# Mutating a nanobody against antitoxin StbD

The target is antitoxin StbD: MANSFTARRQASLDQAERTGRANYHVAVSSRRTSSGTVPTLKVTRLSDERVIYPFQGHADMPFFENAQAAEDYAQAYGLQLVDGDIAVPE

The starting nanobody, numbered sequentially along its chain: QVQLQESGGGLVQPGGSLRLSCAASGFTSSALIMNWVRQAPGEGREWVSSILLDNGKTYYADSVKGRFTIARDNVKNTLYLLMDSLKSDDTAVYYCANPGISFGSGRGYFDSWGQGTQVTVSS

In silico complex, binder last:
Amino acid sequence: MANSFTARRQASLDQAERTGRANYHVAVSSRRTSSGTVPTLKVTRLSDERVIYPFQGHADMPFFENAQAAEDYAQAYGLQLVDGDIAVPE
Amino acid sequence: QVQLQESGGGLVQPGGSLRLSCAASGFTSSALIMNWVRQAPGEGREWVSSILLDNGKTYYADSVKGRFTIARDNVKNTLYLLMDSLKSDDTAVYYCANPGISFGSGRGYFDSWGQGTQVTVSS
Repeated sequence: MANSFTARRQASLDQAERTGRANYHVAVSSRRTSSGTVPTLKVTRLSDERVIYPFQGHADMPFFENAQAAEDYAQAYGLQLVDGDIAVPE
Repeated sequence: QVQLQESGGGLVQPGGSLRLSCAASGFTSSALIMNWVRQAPGEGREWVSSILLDNGKTYYADSVKGRFTIARDNVKNTLYLLMDSLKSDDTAVYYCANPGISFGSGRGYFDSWGQGTQVTVSS
């Protein structure tokens, strides 16, 4: 199937954009260290290019056993930050 | 004001067990991660365990792996830390925490955590 997307699935994505999450980019990765694998995260609000994460005073990231665990954590945290930013528009 | 409250700590003998609880309110629909952290006297904060609320995956610090279990009761909206095989090194104040939420100004840091609950493992 060369084209698995349809206009119906795009209408559902357009709904998500109207709720505000589509206005953000959540970039997740990880970095190996001697103490374990640490998540990396950058969250950017696209409408004005403001960096939401990192921010001054943020908590240190935990160390995980592997890249998948670290990236799962960073993704969840990134989405939490997005939802928090949406809830407080100023 | 404060929306997280820990309970269930106490004095226990080595090898004993405790269940800590964390009652959450105020932003439960937006939380996607919950953490347990602890702080021993004169030490910095140490991450203990995390749960991802979307998929239920759990993670543990090496020092507690195999002995502690993080769990969530979705009906009661309560986070637990089940601690087995307790050692004197586990003596600390335990906090449940949500990693800080940005409000566009970059504020955030375990802002949402309670007063803690004392766990003492005596020989």

All structures and effects on binding here are computed, and none has been tested by experiment.

## 1. Ser50Asn

Would you expect Ser50Asn, in CDR2, to help this binder engage the target?

Prediction: No, it should hinder engagement severely.

The binder's Ser50 rests against target Tyr73. With asparagine there, the nanobody has no reliable modeled pose, possibly because the larger amide cannot fit beside the ring. The starting design remains the incumbent, the best so far.

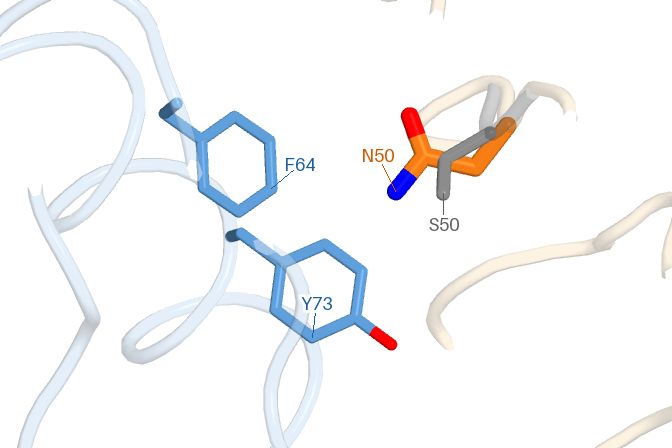
Ser50Asn is overlaid on the earlier pose, with the old side chain gray, the new one orange, and target Phe64 and Tyr73 blue. Each close-up shows one of several predicted models, with close polar atoms joined by dashes; only those that persist from model to model count as bonds in the text.

## 2. Gly108Leu

Does Gly108Leu, in CDR3, improve or worsen binding?

Prediction: It worsens binding.

The binder's Gly108 only grazes target Phe55 and Gln56, and leucine finds no lasting contact. Elsewhere, binder Asn35 loses its hydrogen bond to target Tyr73. The loop may need glycine's flexibility, and the incumbent stays.

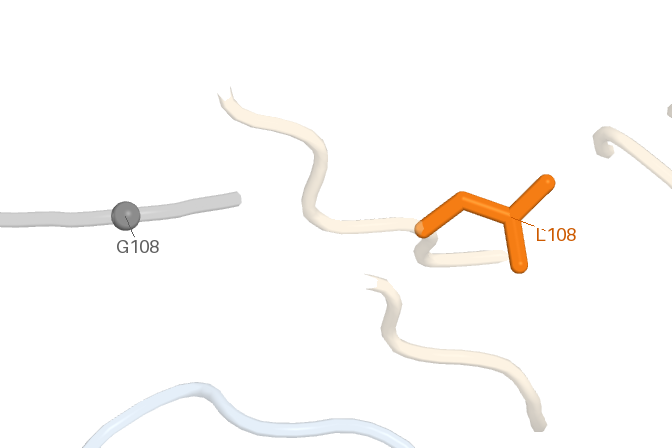
Gly108Leu is shown with the old binder laid onto the new pose and no target residue near enough to draw.

## 3. Gly100Val

What impact does Gly100Val, also in CDR3, have on binding strength?

Prediction: Binding strength decreases sharply.

The backbone of binder Gly100 hydrogen-bonds to target Tyr77. The valine candidate cannot be placed on the target with confidence and is dropped. A branched side chain could crowd this close approach or restrict the backbone's shape.

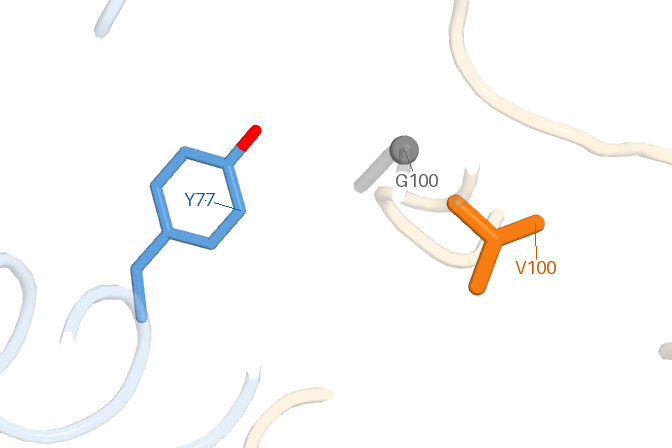
Gly100Val is overlaid on the earlier pose beside target Tyr77.

## 4. Pro99Gln

Before Pro99Gln goes on the order sheet, does it hurt binding?

Prediction: Yes, binding suffers badly.

In CDR3, Pro99 lies against target Tyr77 while its backbone hydrogen-bonds to target Gln80. Glutamine leaves no convincing pose, suggesting that proline's rigid ring both supplies a packing surface and shapes the loop. Proline is kept.

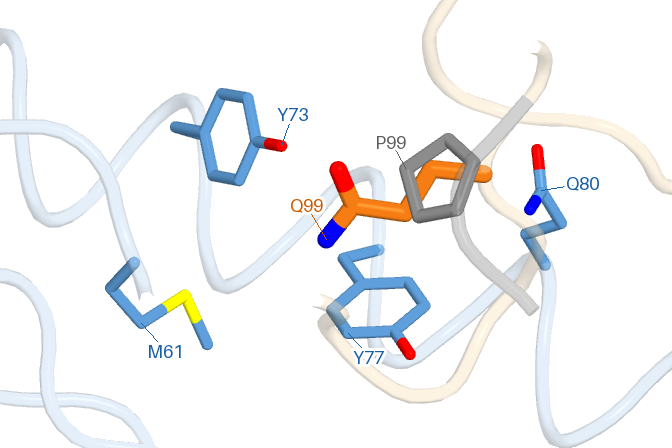
Pro99Gln is overlaid on the earlier pose among target Met61, Tyr73, Tyr77 and Gln80.

## 5. Ala31Val/Tyr59Gly

Is the Ala31Val/Tyr59Gly candidate likely to gain or lose affinity?

Prediction: It is likely to lose a great deal.

Ala31 in CDR1 only brushes target Gln80, whereas Tyr59 in CDR2 packs against target Phe64 and Ala69. The double mutant has no dependable pose and is set aside. Removing the aromatic ring is a plausible cause, but neither mutation is tested alone.

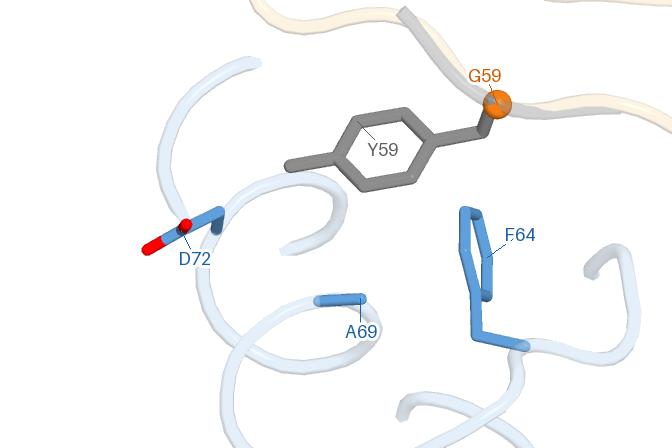
Tyr59Gly is overlaid on the earlier pose near target Phe64, Ala69 and Asp72.

## 6. Ser30Thr

How does Ser30Thr, in CDR1, affect recognition of the target?

Prediction: Recognition improves.

The binder's Ser30 scarcely reaches target Gln80, while threonine settles against target Asp83 and Gly84, a helical turn further on. Its extra methyl group may help cover the shallow surface there. This candidate becomes the incumbent.

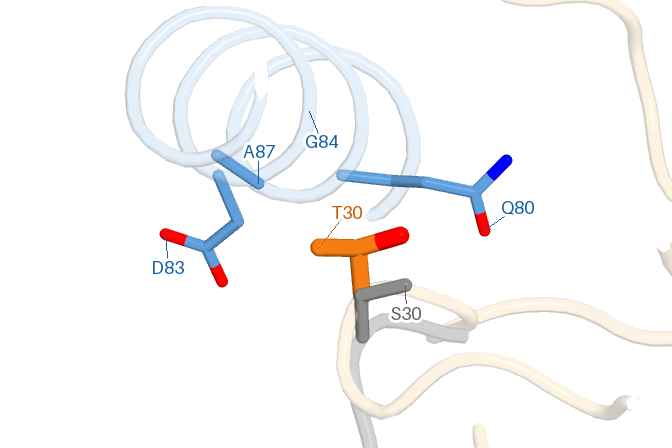
Ser30Thr is shown with target Gln80, Asp83, Gly84 and Ala87.

## 7. Thr30Ile/Gly100Ser

Would you expect Thr30Ile/Gly100Ser to help the binder engage?

Prediction: No, it should hinder engagement.

Isoleucine at binder position 30 keeps the contact with target Asp83 but loses Gly84. The incumbent's Gly100 only skims target Tyr77 and Leu81, and serine adds just a faint touch on Phe55. Either the lost hydroxyl at 30 or the added side chain at 100 could be responsible. Neither is carried forward.

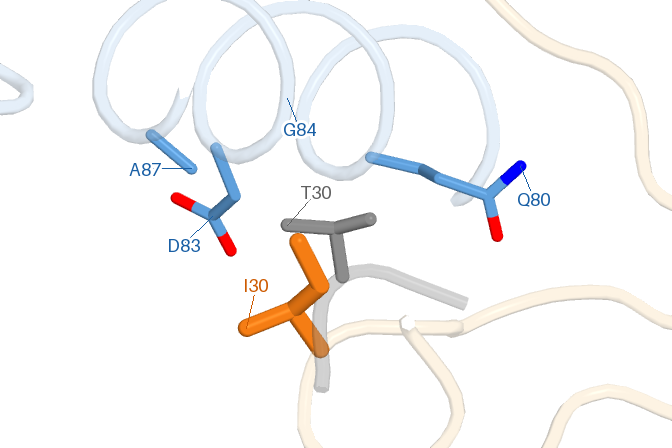
Thr30Ile is shown with target Gln80, Asp83, Gly84 and Ala87.

## 8. Ala31Ile/Phe103Arg

Does Ala31Ile/Phe103Arg improve or worsen binding?

Prediction: It improves binding.

Binder residue 31 makes only glancing contact with target Gln80, before and after. In CDR3, Phe103 leans on target Val88, while arginine instead forms a salt bridge with target Asp85 and packs against Ile52 and Glu90. That acidic company may offset the nearby positive charges of target Arg45 and Arg50, although the gain cannot be assigned to either mutation. Both enter the new incumbent.

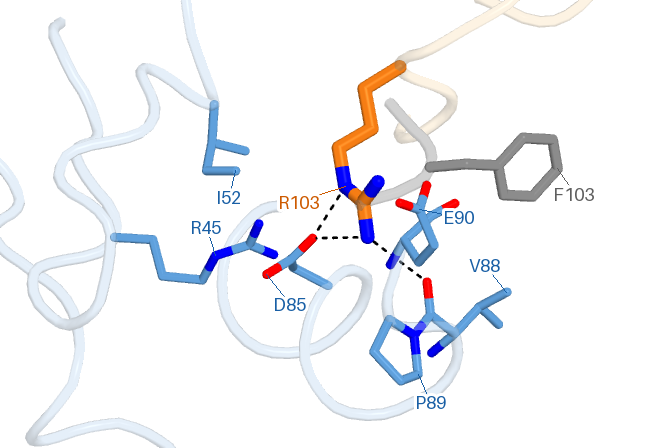
Phe103Arg is shown among target Arg45, Ile52, Asp85, Val88, Pro89 and Glu90.

## 9. Leu52Phe/Lys57Trp

What does the CDR2 pair Leu52Phe/Lys57Trp do to binding strength?

Prediction: Binding strength falls steeply.

The binder's Leu52 fits against target Asp72, Tyr73 and Ala76, and its Lys57 forms a salt bridge with that same aspartate. Phenylalanine loses the Ala76 contact, and uncharged tryptophan hardly meets Asp72. The pose shifts, and binder Asn35 loses its hydrogen bond to target Tyr73. Added bulk and lost charge may both matter. The incumbent stands.

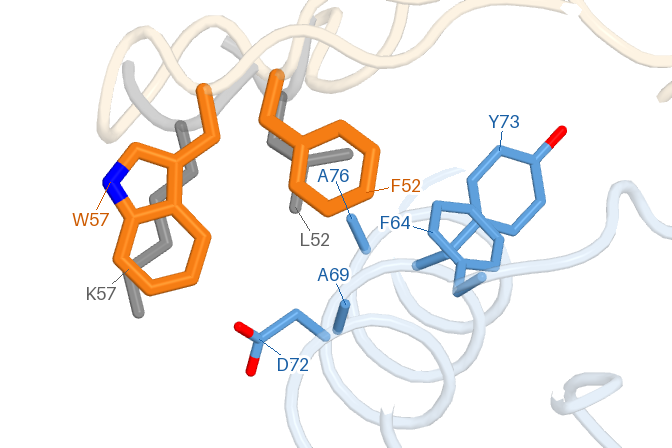
Leu52Phe/Lys57Trp is shown with target Phe64, Ala69, Asp72, Tyr73 and Ala76.

## 10. Ile101Leu

Before ordering Ile101Leu, should we expect it to hurt binding?

Prediction: No, it is essentially neutral.

Either side chain at this CDR3 position lies against target Gln80 and Leu81. They match in size and are both hydrophobic, so the position of the branch seems to matter little. The incumbent keeps isoleucine.

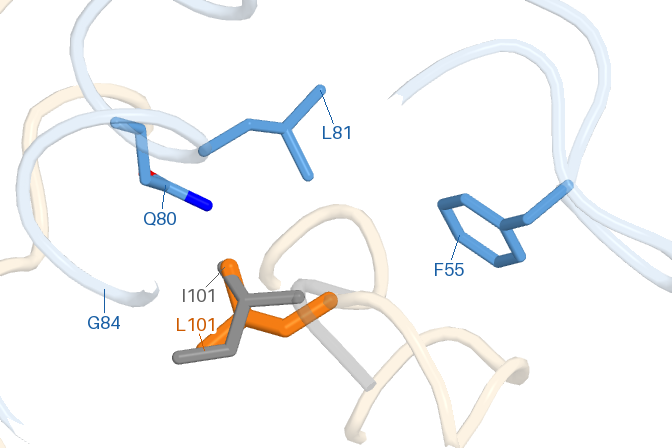
Ile101Leu is shown with target Phe55, Gln80, Leu81 and Gly84.

## 11. Asn35Arg

Is the Asn35Arg candidate likely to gain or lose affinity?

Prediction: It is likely to lose affinity by a wide margin.

Asn35 in CDR1 hydrogen-bonds to target Tyr73, whereas arginine merely grazes that residue and target Pro62. Binder Ser50 also loses its packing on the tyrosine. Binder Thr30 gains a hydrogen bond to target Asp83, and binder Leu32 gains contact with target Ala76, but these do not compensate. Arginine is probably too long for this site and is not kept.

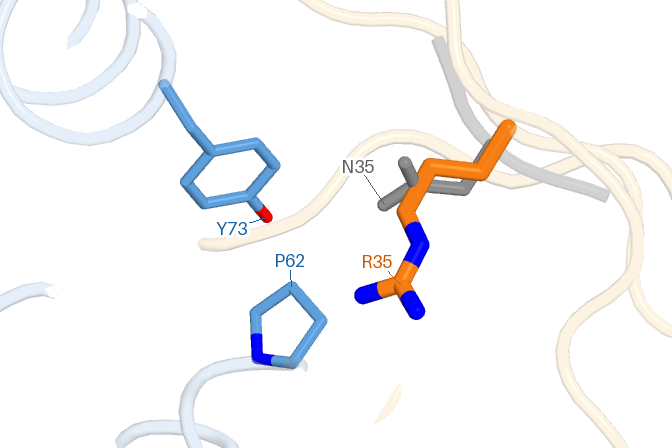
Asn35Arg is shown beside target Pro62 and Tyr73.

## 12. Tyr59Arg

How does Tyr59Arg change recognition of the target?

Prediction: Recognition suffers greatly.

The incumbent's Tyr59 covers target Phe64 and Ala69 and hydrogen-bonds to Asp72. Arginine keeps the packing but trades that bond for a salt bridge with target Glu65. The pose moves, breaking the hydrogen bonds from binder Asn35 to target Tyr73 and from the binder's Pro99 backbone to target Gln80. The new charge pair appears to cost the wider fit, so tyrosine stays.

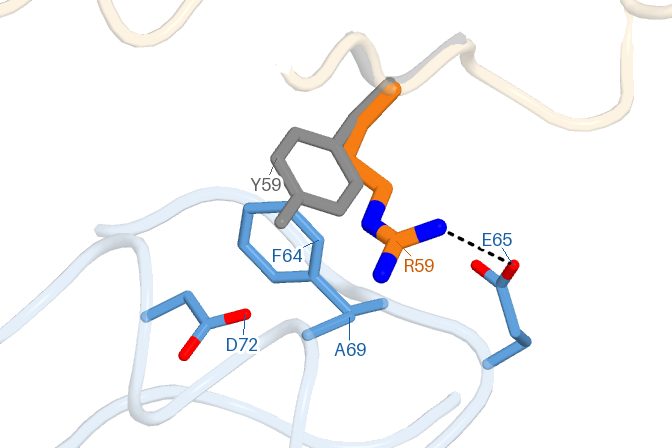
Tyr59Arg is shown with target Phe64, Glu65, Ala69 and Asp72.

## 13. Asn35Leu/Arg103Lys

Would you expect Asn35Leu/Arg103Lys to help engagement?

Prediction: No, it should hinder it.

Leucine at binder position 35 packs against target Tyr73 but cannot hydrogen-bond to it. Lysine at 103 gives up arginine's contacts, including the salt bridge to target Asp85, and only brushes target Phe55 and Gln56.

The pose shifts, with binder Tyr59 and Pro99 gaining contacts while Thr30, Ile33 and Ser50 lose some. Either missing polar interaction could contribute, and the incumbent is unchanged.

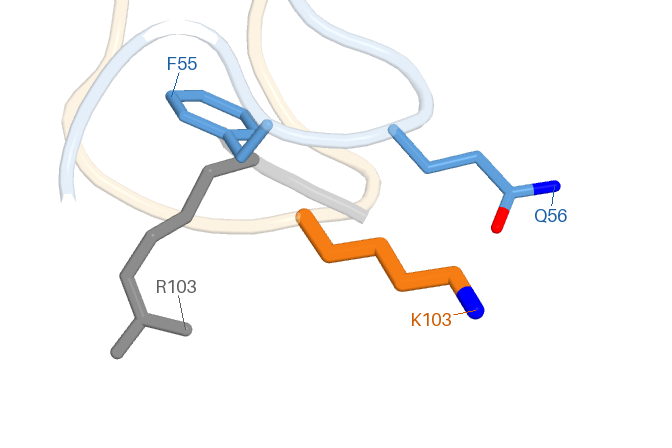
Arg103Lys is shown near target Phe55 and Gln56, with the old binder laid onto the new pose.

## 14. Thr30Ser

Does Thr30Ser, which restores the starting residue, improve or worsen binding?

Prediction: It improves binding.

In the incumbent, Thr30 packs against target Asp83 but no longer against Gly84. Serine keeps the Asp83 contact and adds a hydrogen bond to it. Candidate 6 favors the opposite swap, so the preference seems to depend on the Ala31Ile/Phe103Arg background, perhaps through a small change in how CDR1 sits. This candidate becomes the incumbent.

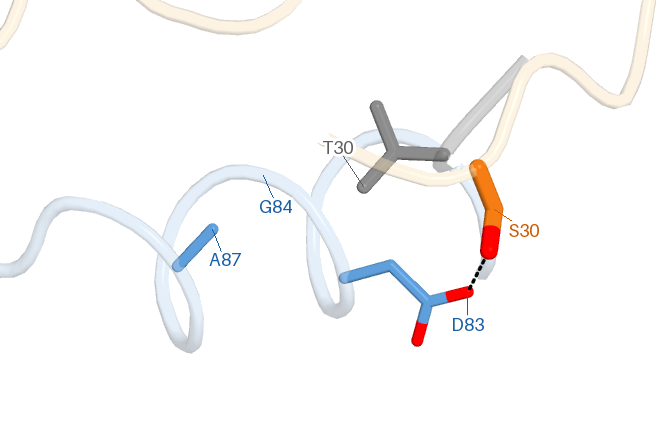
Thr30Ser is shown with target Asp83, Gly84 and Ala87.

## 15. Leu52Ile/Ile101Arg

What impact does Leu52Ile/Ile101Arg have on binding strength?

Prediction: Binding strength decreases.

Isoleucine at binder position 52 retains target Asp72 and Ala76 but loses Tyr73. The incumbent's Ile101 touches the target only lightly, while arginine forms a salt bridge with target Asp85 and hydrogen-bonds to the backbone of Gly84 and Val88. The lost packing, or the cost of taking arginine out of water, may outweigh those additions. Neither mutation is adopted.

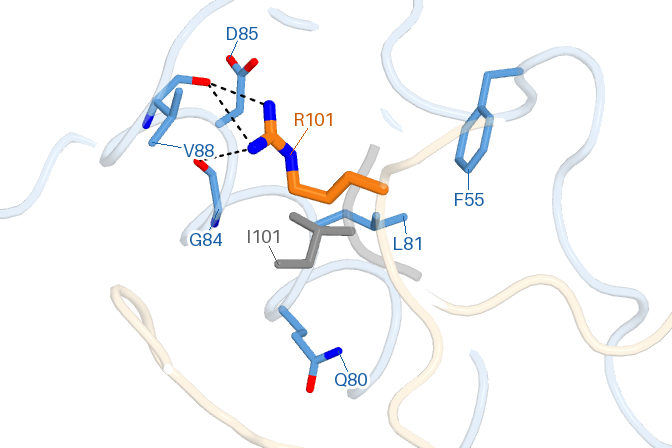
Ile101Arg is shown among target Phe55, Gln80, Leu81, Gly84, Asp85 and Val88.

## 16. Tyr59His/Asn98Met

Before Tyr59His/Asn98Met goes on the order sheet, does it hurt binding?

Prediction: Yes, binding suffers heavily.

Histidine at binder position 59 preserves the contact with target Ala69 and the hydrogen bond to Asp72, but loses Phe64. In CDR3, methionine forfeits Asn98's hydrogen bond to target Gln80. The pose shifts: binder Lys57 gains packing on target Asp72, but binder Ile33 loses its packing on target Tyr77, and binder Asn35 its bond to target Tyr73. The two mutations' effects cannot be separated, and the incumbent holds.

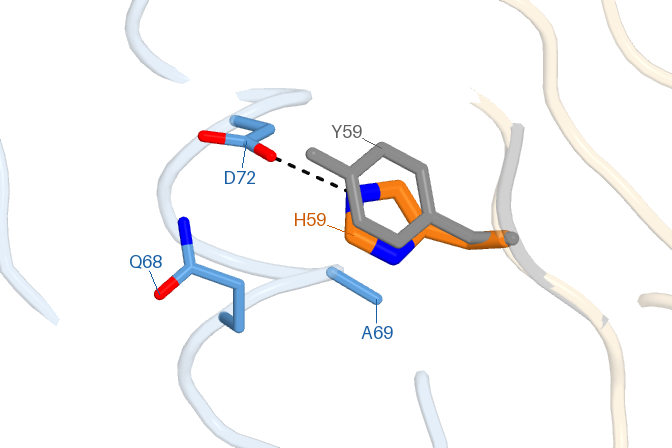
Tyr59His is shown near target Gln68, Ala69 and Asp72, with the old binder laid onto the new pose.

## The resulting design

The best design overall is candidate 14: QVQLQESGGGLVQPGGSLRLSCAASGFTSSILIMNWVRQAPGEGREWVSSILLDNGKTYYADSVKGRFTIARDNVKNTLYLLMDSLKSDDTAVYYCANPGISRGSGRGYFDSWGQGTQVTVSS

It differs from the start only by Ala31Ile/Phe103Arg, since position 30 returns to serine. It is predicted to bind far better, with a confidently modeled interface.

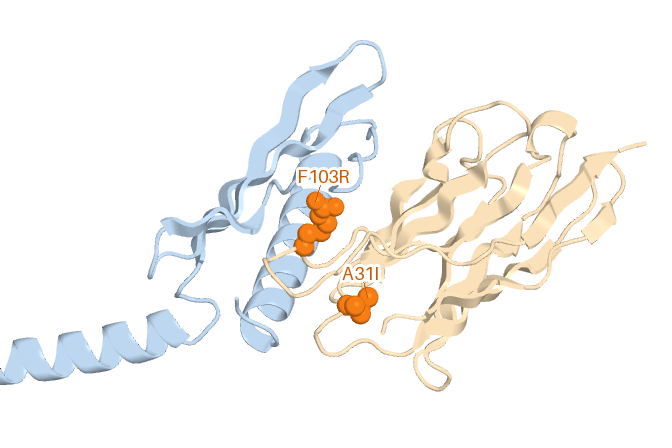
The final complex shows the target in pale blue and the binder in pale orange, with side chains that differ from the start as orange spheres.

## What StbD wants from a binder

The predictions favor a close fit along the target helix bearing Asp72, Tyr73, Ala76, Tyr77 and Gln80. Around target Tyr73, they prefer a short hydrogen-bonding asparagine at binder position 35, a small serine at 50 and leucine at 52. The binder's aromatic Tyr59 covers target Phe64 and Ala69, while its positive Lys57 pairs with target Asp72.

Further along, the binder's hydrophobic Leu32 and Ile33 pack against the helix, and its Asn98 hydrogen-bonds to target Gln80. Rigid Pro99 and tiny Gly100 are the favored binder residues against target Tyr77.

The edges allow more choice. Binder position 30 suits serine or threonine depending on context, and 101 accepts isoleucine or leucine. Ile31 and Arg103 are favored as a pair, although in the final model the arginine simply packs against target Phe55, so its earlier salt bridge is an uncertain explanation.

The predictions argue against adding bulk near target Tyr73 and Tyr77, replacing binder Tyr59, or putting a large side chain at binder position 108. They also discourage chasing a new salt bridge at the expense of existing packing and hydrogen bonds.